# Mutating a nanobody against a Saccharopolyspora DUF4254 protein

The target was a DUF4254 domain-containing protein from Saccharopolyspora.

Target sequence: MSWTDHYQRQAAIRTVLDDAHRDPASALTTVPTPFTDRAQLLRALHYKWSQVLTGHLEAAVADSASTEDGHVQAVTAAHQRAAATCPALRALLDHHRDDPALRECLQREQQLLALTAGLAEPDEPTPEITRVGSALQQLLRSGRPEPERPRTRPFGQLRKLIPSR

Starting nanobody, numbered sequentially along the chain: EVQLVESGGGLVQAGGFLRLSCELRGSIFLLSYIAWFRQAPGKEREFVAGMSLGPDYAEFVKGRFTISRDNAKSTVYLQMSSLKPEDTAIYFCARRRGYFGSVSPEDYDYWGRGTQVTVSS

Every structure, and every gain, loss or lack of change described here, was computed rather than measured.

## The CDR loops along the target's helices

The first trial, G54N in CDR2, was predicted to be beneficial. Glycine had made no lasting contact, whereas the asparagine amide formed a hydrogen bond with the target's Q111, a plausible source of the gain. Elsewhere, the nanobody's I28 reached target I162, while a few contacts lapsed, including the hydrogen bond from its Y99 to target E109. This variant became the working design.

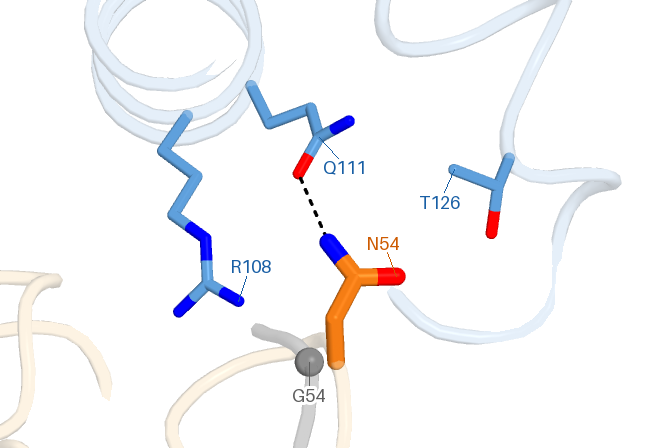
G54N beside target R108, Q111 and T126, with the old side chain in gray, the new one in orange and target residues in blue. Each close-up shows one of several predicted models, with close polar atoms joined by dashes; the text goes by what most predictions agree on, which may be fewer bonds.

Adding G26S/L31F/F100L was expected to enhance affinity. In CDR1, F31 kept leucine's contacts with target L57, E58 and L112 and extended to T54, V61 and T116, as suits a broad ring on a largely nonpolar patch. In CDR3, L100 stayed against target C105 but traded R108 for Y47. Position 26, which had only grazed the target, made no stable contact as serine. No mutation could be credited alone, and all three were carried forward.

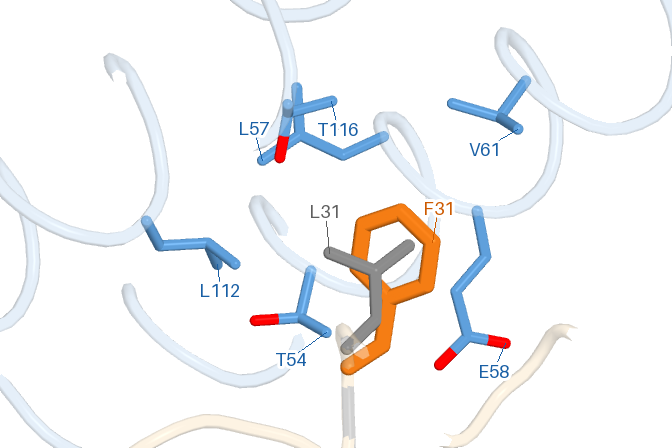
L31F among target T54, L57, E58, V61, L112 and T116.

With R97Y in CDR3, the nanobody was expected to be a stronger binder. Arginine had touched target T54 and formed a salt bridge with E58. Tyrosine lay along T54, G55 and E58, hydrogen-bonded to E58 and preserved the backbone hydrogen bond to Q51. A ring covering the helix while keeping a polar link was apparently worth more than the charge pair. R97Y joined the working design.

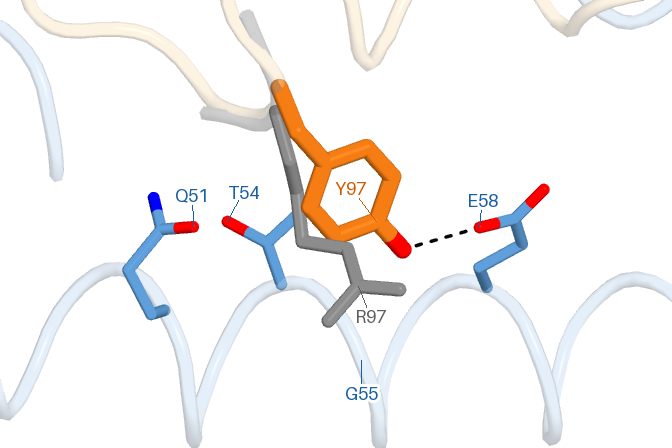
R97Y with target Q51, T54, G55 and E58.

## Hydrophobic contacts of CDR2 and CDR1

L53Y in CDR2 was predicted to be strongly deleterious. Leucine had rested against target Q111 and I129, whereas tyrosine met L112 and L115. The nanobody shifted, and its L30 lost those same two leucines. The larger ring may have displaced a useful neighbour, and L53 was retained.

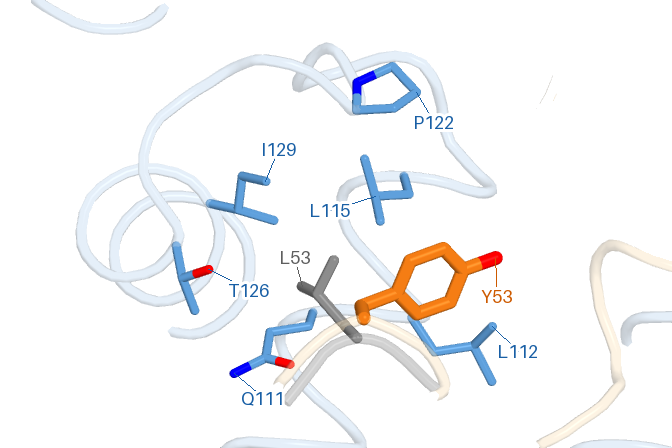
L53Y with target Q111, L112, L115, P122, T126 and I129.

The F31Y variant was less likely to bind, by the model. Tyrosine still touched target T54, E58 and L112, but gave up phenylalanine's contacts with L57 and V61. The added hydroxyl probably sat poorly beside those nonpolar side chains, and the working design kept F31.

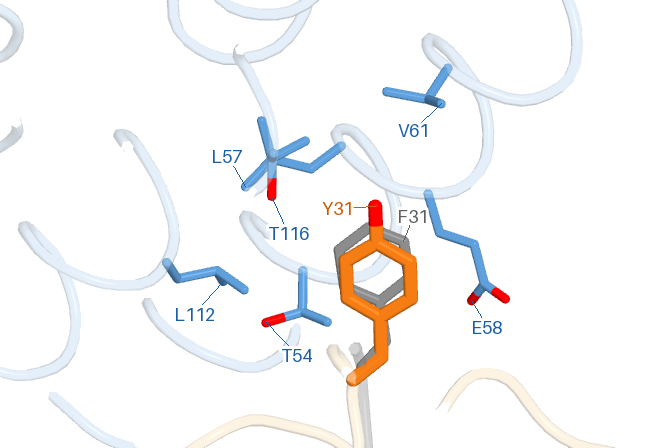
F31Y with target T54, L57, E58, V61, L112 and T116.

Next door, L30I was predicted to be neutral. Leucine had contacted target L112, L115 and T116, while isoleucine, which branches closer to the backbone, reached only L112. The lost contacts seemed to matter little, but with no gain the mutation was not adopted.

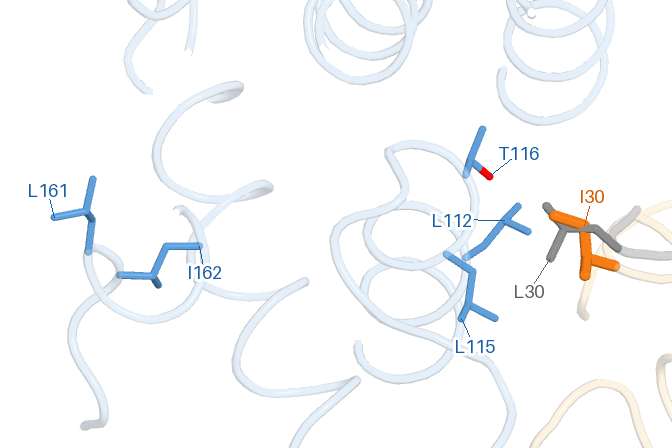
L30I near target L112, L115, T116, L161 and I162.

## Polar and aromatic positions across the loops

Y33E/N54D/R96S was expected to reduce affinity sharply. In the working design, Y33 brushed target R108, N54 hydrogen-bonded to Q111 and R96 leaned on Y47. The variant could not be placed reliably, so its contacts were unknown. Adding two acids and removing an arginine might have been unfavorable near the target's glutamates, but the effects could not be separated. The set was dropped.

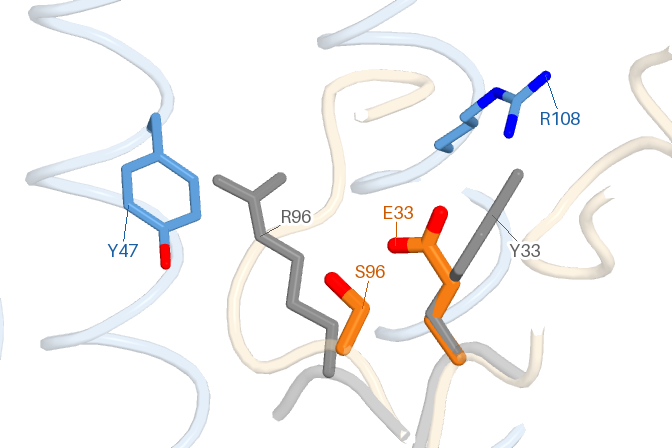
R96S and Y33E, laid onto the earlier design's pose, with target Y47 and R108.

F31L/N54T/L100Y made the nanobody far less likely to bind, by the model, and was discarded. It removed the ring beside target L57 and V61, shortened the side chain that reached Q111, and put a bulkier, more polar residue where leucine had met Y47, C105 and R108. With no dependable binding arrangement, the cause remained open.

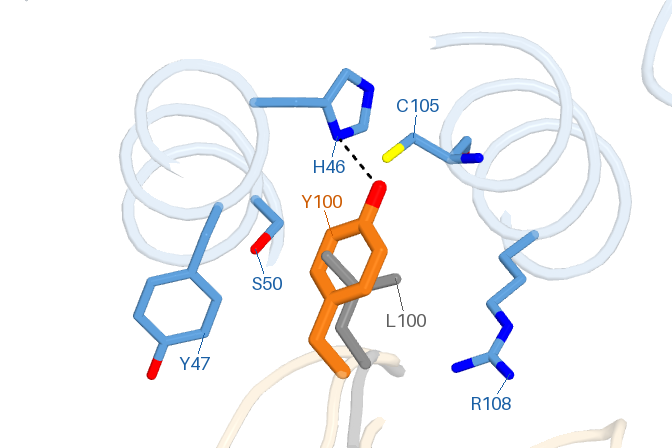
L100Y with target H46, Y47, S50, C105 and R108.

F31W/Y99N/L100D was expected to give a much weaker binder. Tryptophan demanded more room than F31, and aspartate put a charge in place of the nonpolar L100. Asparagine removed the Y99 side chain, which had hydrogen-bonded to target H46 and nestled among S50, R108, E109 and L112. Any of these could have contributed, as no trustworthy complex emerged, and none was kept.

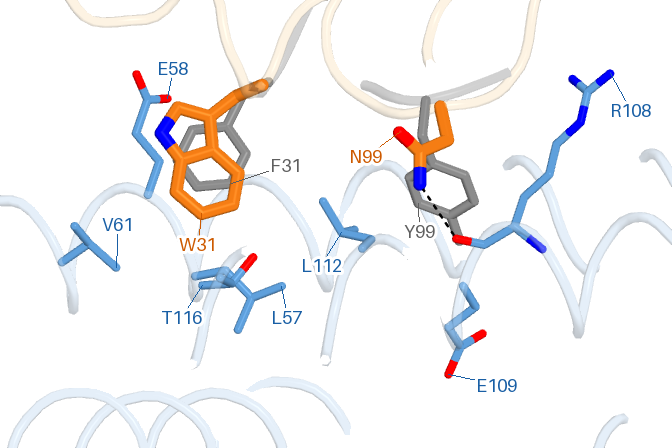
F31W and Y99N with target L57, E58, V61, R108, E109, L112 and T116.

A large drop in affinity was predicted for I28G/Y97Q/G98L. Glycine removed the side chain touching target E58 and I162, glutamine replaced the ring lying along T54, G55 and E58, and leucine added bulk where G98 had skimmed Q51 and T54. The variant's position on the target was uncertain, so lost packing and crowding were only possible explanations. The working design was unchanged.

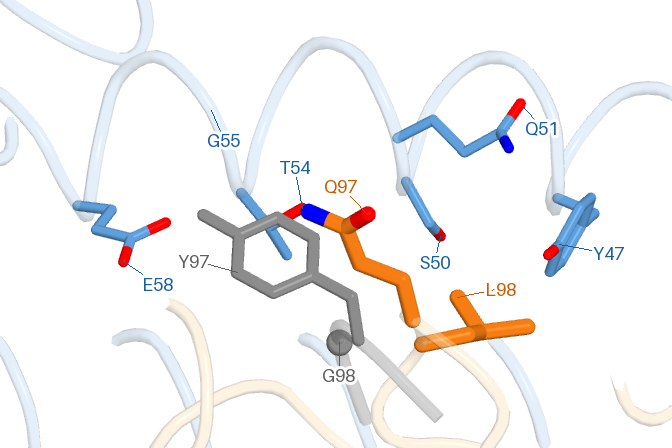
Y97Q and G98L with target Y47, S50, Q51, T54, G55 and E58.

## CDR3 and its partners

On its own, Y99F was predicted to be highly deleterious, and it was set aside. Phenylalanine kept the ring but lacked the hydroxyl available to bond with target H46, and the model no longer found a convincing way to dock the nanobody. So small a chemical change suggested that this polar group helped anchor the loop.

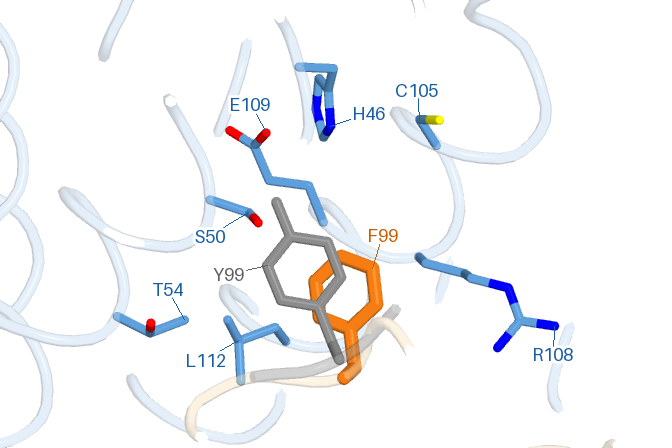
Y99F with target H46, S50, T54, C105, R108, E109 and L112.

The I28K/N54D/Y97I variant was expected to be a far weaker binder. K28 gained a salt bridge to target E58 but lost I162, and D54 still hydrogen-bonded to Q111. I97 touched only T54, giving up tyrosine's hydrogen bonds to Q51 and E58 and its packing against G55 and E58. Those losses were a plausible cause, though the mutation was not tested alone. The new salt bridge did not rescue the combination, which was not retained.

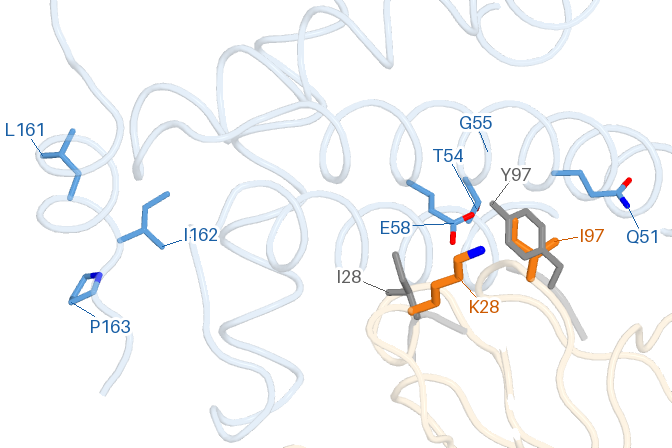
Y97I and I28K with target Q51, T54, G55, E58, L161, I162 and P163.

F31H/G98P/Y99Q was expected to reduce affinity greatly. Histidine brought polarity to the patch around target L57 and V61, proline constrained a flexible backbone position, and glutamine replaced the tyrosine bonded to H46. No reliable placement was found to distinguish these effects, and the working design stood.

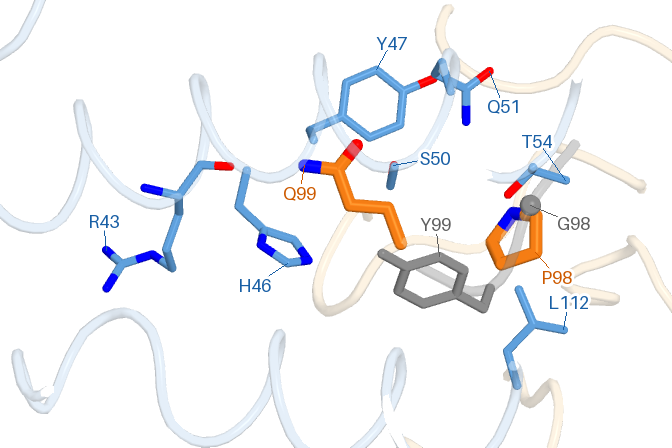
Y99Q and G98P, laid onto the earlier design's pose, with target R43, H46, Y47, S50, Q51, T54 and L112.

G98R alone left the nanobody much less likely to bind, by the model, and its contacts could not be established. Glycine had made only glancing contact with target Q51 and T54, so its value may have lain in its small size or backbone freedom between Y97 and Y99. That reading also fit the leucine and proline combinations. G98 stayed.

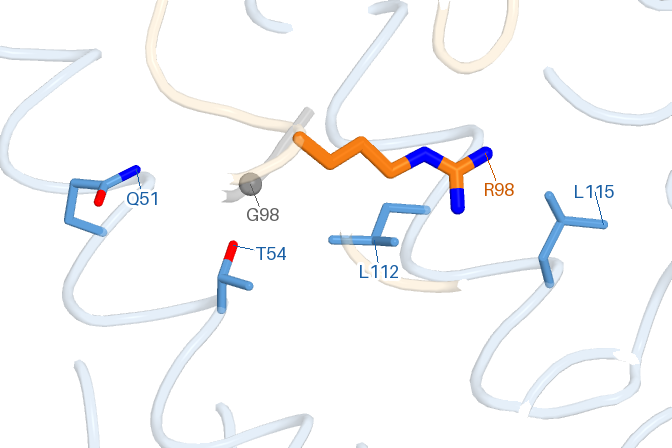
G98R, laid onto the earlier design's pose, with target Q51, T54, L112 and L115.

L100P was predicted to be severely deleterious and was not adopted. Leucine had sat against target Y47, C105 and R108, whereas the proline variant had no credible bound arrangement. Proline is also nonpolar, but it may have been too short to fill the site or may have distorted the loop.

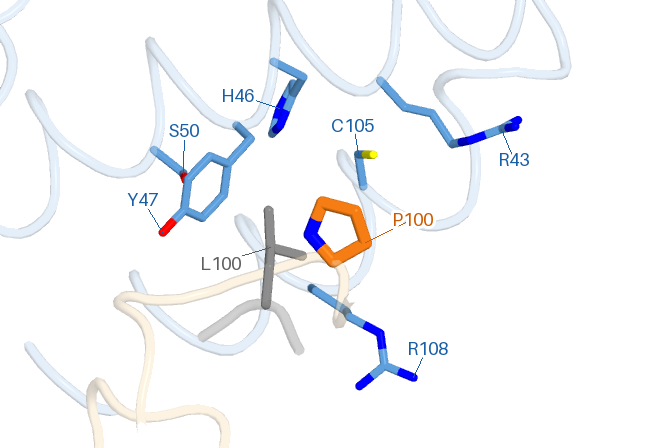
L100P with target R43, H46, Y47, S50, C105 and R108.

## What the target wants from a binder

The best design overall carried G26S/L31F/G54N/R97Y/F100L. It had a confidently modelled interface and was expected to be a much stronger binder than the starting nanobody.

Final sequence: EVQLVESGGGLVQAGGFLRLSCELRSSIFLFSYIAWFRQAPGKEREFVAGMSLNPDYAEFVKGRFTISRDNAKSTVYLQMSSLKPEDTAIYFCARRYGYLGSVSPEDYDYWGRGTQVTVSS

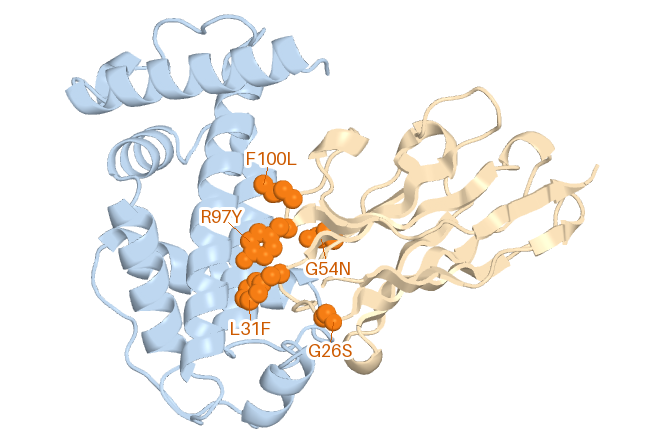
The whole final complex, with the target in pale blue, the nanobody in pale orange and side chains that differ from the start as orange spheres.

The predictions favored a CDR3 with tyrosine at 97 to cover the target helix and bond to E58, glycine at 98, and tyrosine at 99 to reach target H46. Position 100 suited a nonpolar side chain such as leucine beside target Y47 and C105.

In CDR1, they favored phenylalanine at 31 against target L57, V61 and L112, while position 30 accepted leucine or isoleucine. In CDR2, they favored leucine at 53 and a hydrogen-bonding asparagine at 54, both facing target Q111. The nanobody's D56 also paired with target R108, though that position was never varied.

The single mutations argued against tyrosine at 31 or 53, arginine at 98, proline at 100 and loss of the hydroxyl at 99. Overall, the predictions favored close packing with well-placed hydrogen bonds over additional salt bridges to the target's E58.